Designing a minibinder against a DUF302 domain-containing protein

The target is a DUF302 domain-containing protein from Poseidonibacter lekithochrous.

Target sequence: MKYSTKSKKSVQEVVDSIVRNSKKRDFGVMNICDVHNMLHSKGASFTGDCQVLDISNPHHVLNLLSTSMDMSMILPSKVFIHSENGETVISMIKAKQFYRKFTDKLDNVADEVEKEMIAIIDSSK

Starting binder sequence: MSELMREALEVLIRLLRKMFKDEEVSRKYERFLRRASPEILEFVFRFFVRFYEAWKRADEDFDEETERLQERLARLYERLRRQ

The predicted pose of the binder on its target:
């Protein structure tokens, strides 16, 4: 269910690469949550390096919603980037198995989302 | 559907016609949006406002009409959010 891979780049270098490579494929990174900065702004101490990206494209969003309005609960797609043992780990939930928990009518769209998101990640690692 | 929401919908539909060159695709999404619930429309408006904001930060190949339409959508969405 999870796609996961590693990079020798820093968390921030990977995030920056994902932003650039998403645009090349008509995806927008619509939000970046820097977990360290968020927790510090609320008075918590957190020494990890972790960022969460909201990524999607208009065609996928409209196609999914036009097939099942329940897909609004899981959009946009999220990519998780964190440091672990001196390396950067990039992970996401694979769309096909995830979407099938809501409907079996989205396999073609799920395959395309998964393929494109993996391509973005692989070109950014 | 409120007048404000209907106005935002018409702006979004014009943006979709510019975004999706295939008229069959554009008409399919237009038909869906005209039948969608207010809750789904608000989700879609928020998505497109944020998508265009992200795209502008990355370097700007919007023509003047697209830029005007996305700015209007953002203003209409902000007013909707406050209701």
């Amino acid at each position: 269910m999870k796609y996961s891979t590693k990079s020798k780049k820093s968390v921030q270098e990977v995030v920056d690469s994902i932003v650039r490579n998403s645009k090349k494929r008509d995806f927008g990174v619509m939000n970046i949550c820097d977990v360290h900065n968020m927790l510090h702004s609320k008075g918590a101490s957190f020494t990890g390096d972790c960022q969460v990206l909201d990524i999607s494209n208009p065609h996928h969003v409209l196609n999914l919603l036009s097939t099942s309005m329940d897909m609004s609960m899981i959009l946009p797609s999220k990519v998780f980037i964190h440091s672990e043992n001196g390396e950067t780990v990039i992970s996401m939930i694979k769309a096909k198995q995830f979407y099938r928990k809501f409907t079996d009518k989205l396999d073609n769209v799920a395959d395309e989302v998964e393929k494109e998101m993996i391509a973005i990640i692989d070109s950014s690692k | 559907m409120s007048e404000l929401m209907r106005e935002a919908l018409e702006v979004l539909i014009r943006l979709l016609r510019k975004m999706f060159k295939d008229e069959e695709v554009s008409r399919k999404y237009e038909r869906f949006l005209r039948r969608a619930s207010p809750e789904i429309l608000e989700f879609v408006f928020r998505f497109f406002v944020r998508f265009y904001e992200a795209w502008k930060r990355a370097d700007e190949d919007f023509d003047e009409e697209t830029e005007r339409l996305q700015e209007r959508l953002a203003r209409l969405y902000e007013r909707l959010r406050r209701q």

All structures and binding outcomes here are computed predictions, and none has been measured.

Problem: The starting binder is the first parent. What does the swap F20L do in the loop after its first helix?

Solution: It is predicted to impair binding. The parent's F20 rests against target P58, H59 and L62, whereas leucine keeps no lasting contact. Binder V44 picks up target L62, but the patch appears to need the reach and broad face of the ring.

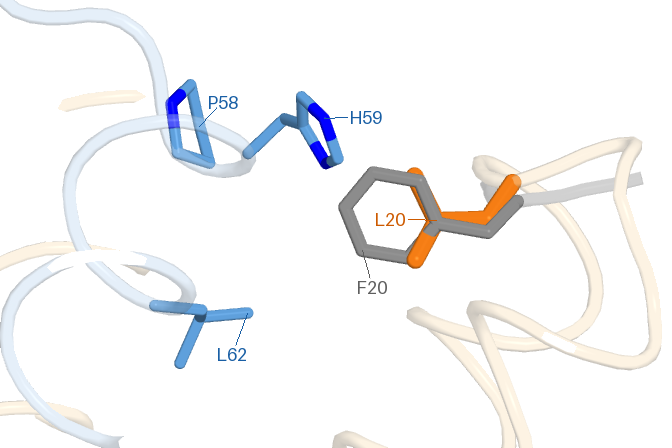
F20L beside target P58, H59 and L62, with the old side chain gray, the new one orange and target residues blue. Each close-up shows one of several predicted models, with close polar atoms joined by dashes; the discussion ignores those that don't recur across predictions.

Problem: How does the parent fare with K28N/V44H, in its second and third helices?

Solution: Predicted binding is greatly impaired, and the variant cannot be placed reliably on the target. In the parent, K28 only grazes target N63 and S66, and V44 grazes target L62 and L65. A larger, polar histidine may fit poorly beside those leucines, though either swap could be responsible.

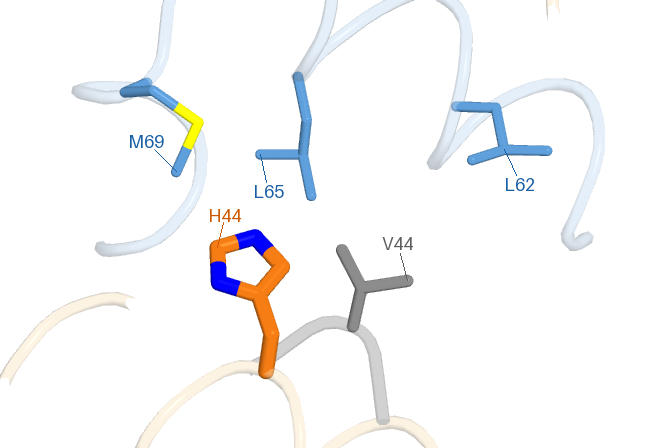
V44H with target L62, L65 and M69.

Problem: What follows from F32E in the binder's second helix?

Solution: This swap is expected to impair binding. F32 lies against target L65 and S66. Glutamate stays with S66 and hydrogen-bonds to it, but gives up L65, while binder W55 gains target G28. The new bond probably cannot repay the loss of nonpolar cover over the leucine.

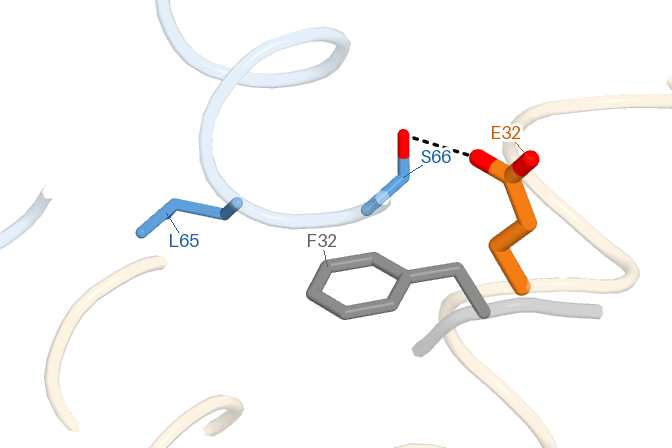
F32E with target L65 and S66.

Problem: Suppose the binder takes Y29D/F51W, in its second and third helices. What happens?

Solution: The pair is predicted to impair binding severely, leaving no trustworthy bound arrangement. The parent's Y29 hydrogen-bonds to target H59, including its backbone, and lies against H59, L62 and N63. Its F51 covers target G28 and P58. Aspartate may be too short and tryptophan too bulky, but their effects cannot be separated here.

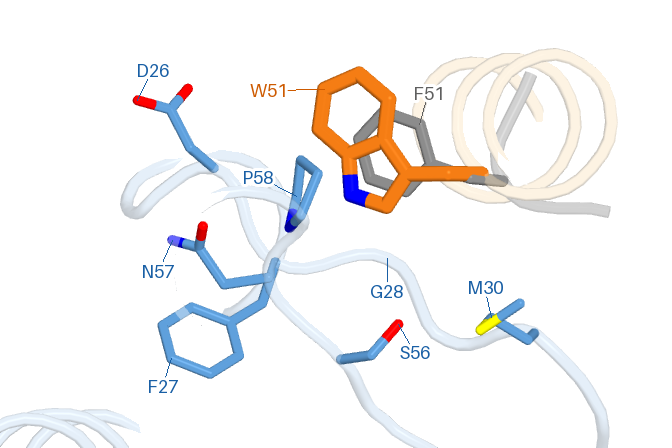
F51W with target D26, F27, G28, M30, S56, N57 and P58.

Problem: What is the effect of F48K in the binder's third helix?

Solution: Modelled binding is sharply impaired, with no dependable docking. F48 sits against target P58 and L62. Neither side chain offers a partner for lysine's charge, so the swap likely sacrifices hydrophobic contact while putting a charge where it is costly to bury.

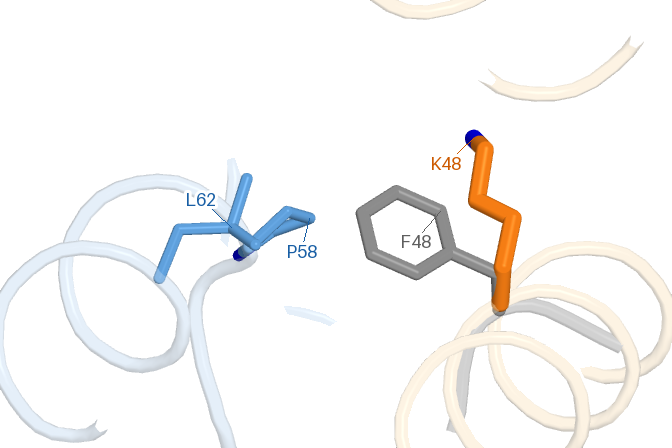
F48K with target P58 and L62.

Problem: Now the binder's loop swap is joined by one in the third helix. How does F20L/I40M compare with the parent?

Solution: The combination is predicted to impair binding. Binder M40 keeps isoleucine's contact with target M69 and extends to L65. Binder L20, however, merely brushes target H59 and loses P58 and L62. Since F20L is unfavorable alone, the methionine seemingly fails to make up for the missing ring.

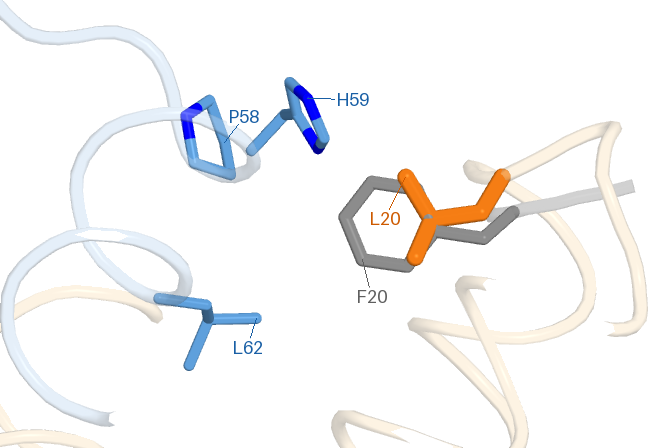
F20L, from the paired variant, with target P58, H59 and L62.

Problem: What comes of F32H/F47M, in the binder's second and third helices?

Solution: Binding is predicted to be heavily impaired, and the variant's position on the target is uncertain. The parent's F32 covers target L65 and S66, while F47 spans target M30, S56, P58 and V61. Histidine is more polar and methionine has no flat ring, so either or both could weaken this largely nonpolar contact.

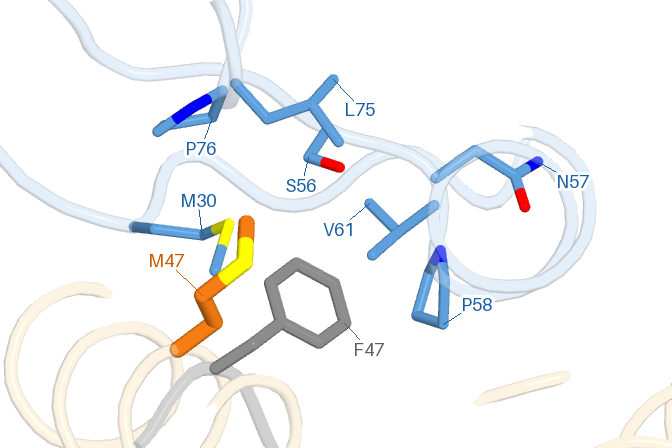
F47M with target M30, S56, N57, P58, V61, L75 and P76.

Problem: What if the binder's third helix carries F47N/R57N?

Solution: These swaps impair predicted binding. Binder N47 retains target M30 but lets go of S56, P58 and V61, and binder position 57 loses a faint touch on target V29. The shrunken footprint at binder position 47 is the likelier cause, although neither swap is tested alone.

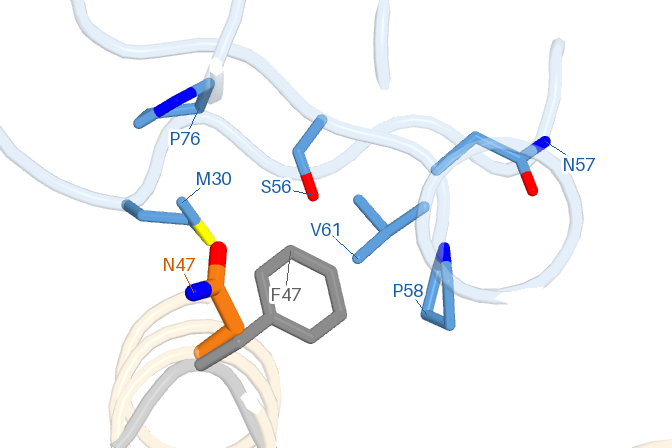
F47N with target M30, S56, N57, P58, V61 and P76.

Problem: How does the binder respond to Y29L in its second helix?

Solution: The swap is predicted to impair binding drastically, and no convincing complex emerges. Leucine remains hydrophobic, but it can neither reproduce tyrosine's hydrogen bonding to target H59 nor offer a ring to H59, L62 and N63. Nonpolar character alone seems insufficient here.

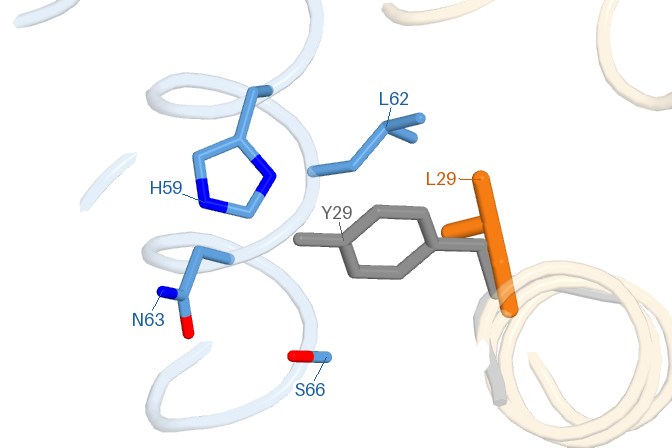
Y29L, with the variant laid onto the parent's pose, beside target H59, L62, N63 and S66.

Problem: What does D59L do in the loop after the binder's third helix?

Solution: It greatly impairs predicted binding. Binder D59 makes only glancing contact with target K23, and leucine has no steady partner, so the contacts do not explain a loss this large. Aspartate may support the loop's shape or attract the lysine from a distance.

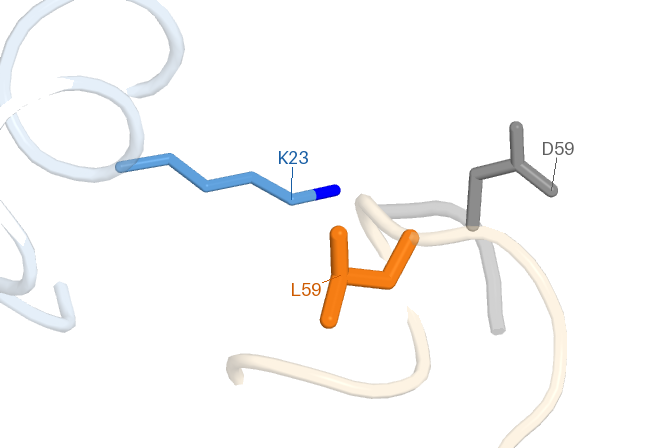
D59L with target K23.

Problem: Back in the binder's second helix, what is the outcome of Y29R?

Solution: Arginine is predicted to impair binding, though less severely than leucine. It lies along target L62 and N63 and hydrogen-bonds to N63, but tyrosine's hold on target H59 is gone. Elsewhere, binder F43 gains target M69 and binder V44 gains target L62. A long side chain with a hydrogen-bonding tip apparently replaces only part of what tyrosine does.

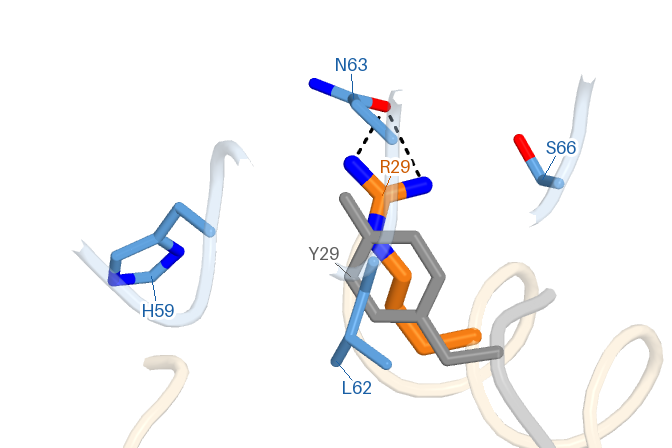
Y29R with target H59, L62, N63 and S66.

Problem: What happens with F51Y in the binder's third helix?

Solution: It is predicted to improve binding, and this variant becomes the parent. The ring still covers target G28 and P58, and the residue now hydrogen-bonds to the backbone of target D26. The added hydroxyl plausibly helps because it finds a polar partner without sacrificing the ring's fit.

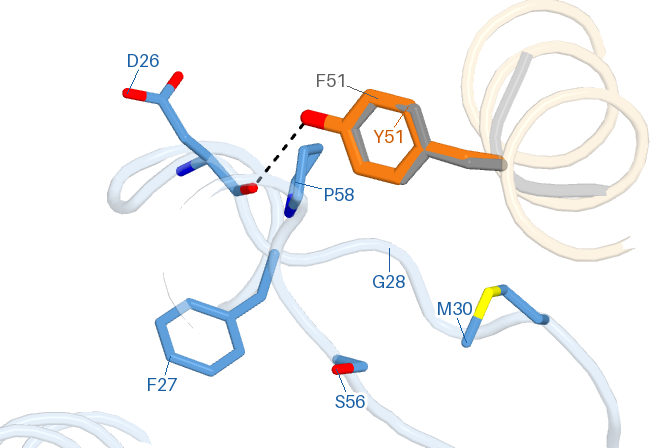
F51Y with target D26, F27, G28, M30, S56 and P58.

Problem: On the parent carrying F51Y, what does V25L do in the second helix?

Solution: Predicted binding is essentially unchanged, so the parent stays. Leucine settles against target H59, which valine only skims, and binder F47 adds target N57. These extra contacts seem to contribute little.

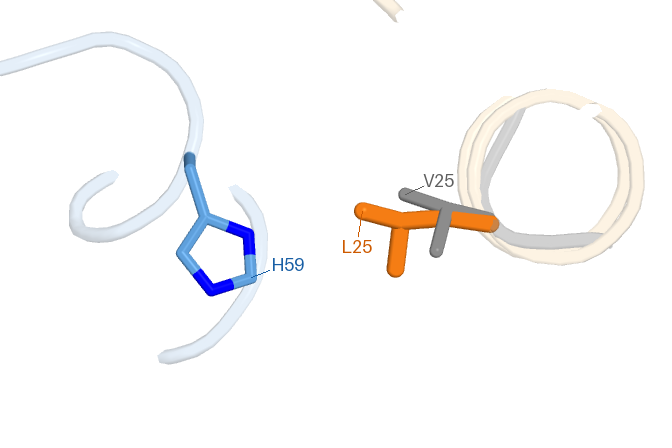
V25L with target H59.

Problem: How does the same parent fare with Y29E?

Solution: A steep impairment of binding is predicted, with no reliable placement on the target. Glutamate can accept hydrogen bonds, but it brings a negative charge and no ring to target H59, L62 and N63. Taken together, the swaps at this position suggest that tyrosine's shape and its bonding to H59 work as a unit.

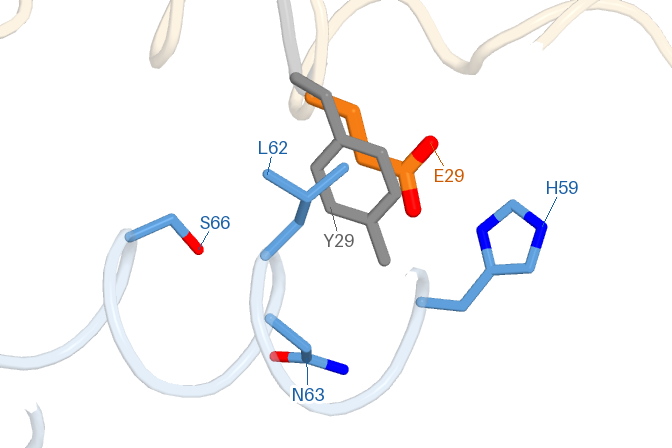
Y29E with target H59, L62, N63 and S66.

Problem: What results from L16I/F43W, in the binder's first and third helices?

Solution: The pair leaves predicted binding about level and is not kept. Binder I16 meets target L62 just as leucine does. Binder W43 keeps target L65, S72 and L75, adds V61 and hydrogen-bonds to the S72 backbone, while binder K28 gains a hydrogen bond to target N63. There appears to be room for a larger ring, but the contacts do not reveal why no net benefit follows.

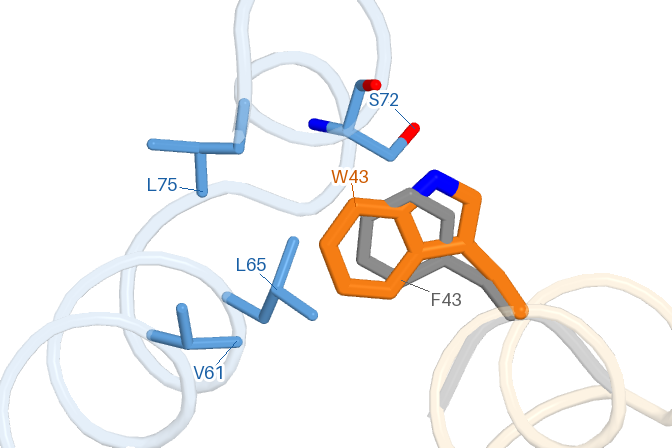
F43W with target V61, L65, S72 and L75.

Problem: And what of F32Y/F43I, in the binder's second and third helices?

Solution: Together they are predicted to impair binding substantially. Binder Y32 keeps target L65 and S66 and hydrogen-bonds to the L65 backbone, but loses the M69 contact that F32 makes in this parent. Binder I43 scarcely reaches target L65 and S72 and loses L75, while binder E60 gains target K23. The lost ring at binder position 43 is a plausible cause, though the tyrosine may share the blame.

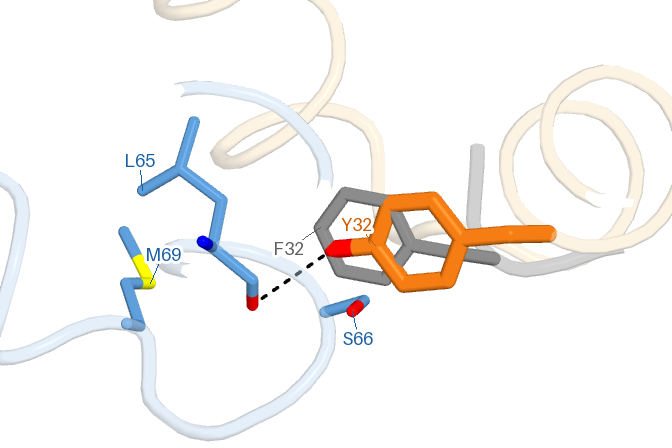
F32Y with target L65, S66 and M69.

Problem: What do the swaps E39R/W55M do in the binder's third helix?

Solution: They are predicted to improve binding and join F51Y in the new parent. Binder R39 lightly touches target S72, where glutamate has no steady contact. Binder M55 keeps tryptophan's contact with target K23 but drops D26, and binder A54 now meets target G28 and M30. A slimmer side chain may let the helix settle closer, or the charge reversal may help; neither swap can be credited alone.

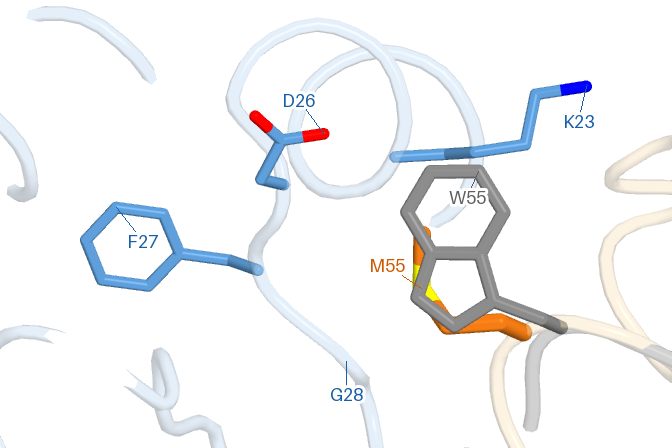
W55M with target K23, D26, F27 and G28.

Problem: How does this parent respond to Y51V/M55Y in the same helix?

Solution: Predicted binding is strongly impaired, and the parent is retained. Binder V51 touches target M30 and P58 but loses G28 and D26, including the backbone hydrogen bond. Binder Y55 takes over that bond but leaves target K23, which forms a salt bridge with binder E60. Binder L16 also loses target L62, and binder A54 loses target M30. The D26 bond seems insufficient without the surrounding fit, though the two swaps are not separated.

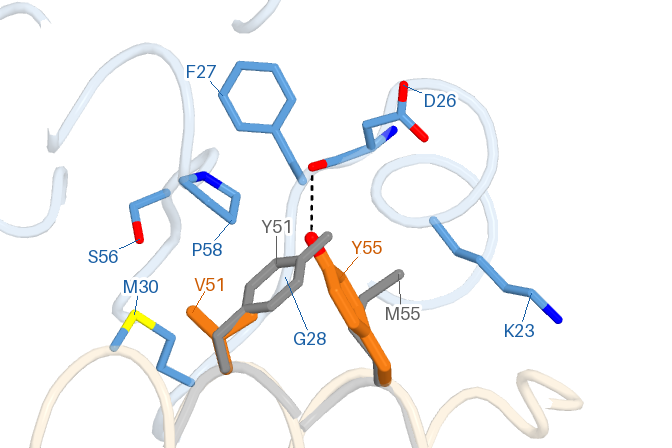
Y51V/M55Y with target K23, D26, F27, G28, M30, S56 and P58.

The best design overall carries E39R/F51Y/W55M. It is predicted to improve binding greatly over the starting binder, and its interface is modelled with confidence.

Final binder sequence: MSELMREALEVLIRLLRKMFKDEEVSRKYERFLRRASPRILEFVFRFFVRYYEAMKRADEDFDEETERLQERLARLYERLRRQ

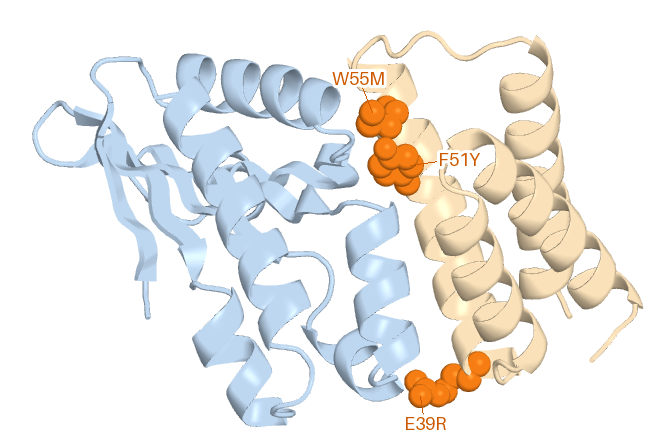
The whole final complex, with the target pale blue, the binder pale orange and side chains that differ from the start as orange spheres.

What does this target want from a binder? The predictions favor broad aromatic cover of its nonpolar surface. Binder F20 and F48 cover target P58 and L62, supported by binder L16 and M19, and binder F32 covers target L65 and S66. Binder F47 spans target M30, S56, P58 and V61, and binder F43 meets target L65, S72 and L75. The evidence for these last two rings comes only from paired swaps, and tryptophan appears tolerated at position 43.

Hydrogen bonds are favored where they accompany a well-seated ring: binder Y29 to target H59, and binder Y51 to the backbone of target D26. Near target K23, the predictions support keeping binder D59 and using M55, the latter tested together with R39. Binder A54 lies against target G28 and M30, and binder A58 makes a backbone hydrogen bond to target K23.

The predictions argue against shrinking the interface rings, putting charges at binder positions 32 or 48, and replacing Y29. An added contact or hydrogen bond is no assurance of better predicted binding, especially when it comes at the expense of nonpolar cover.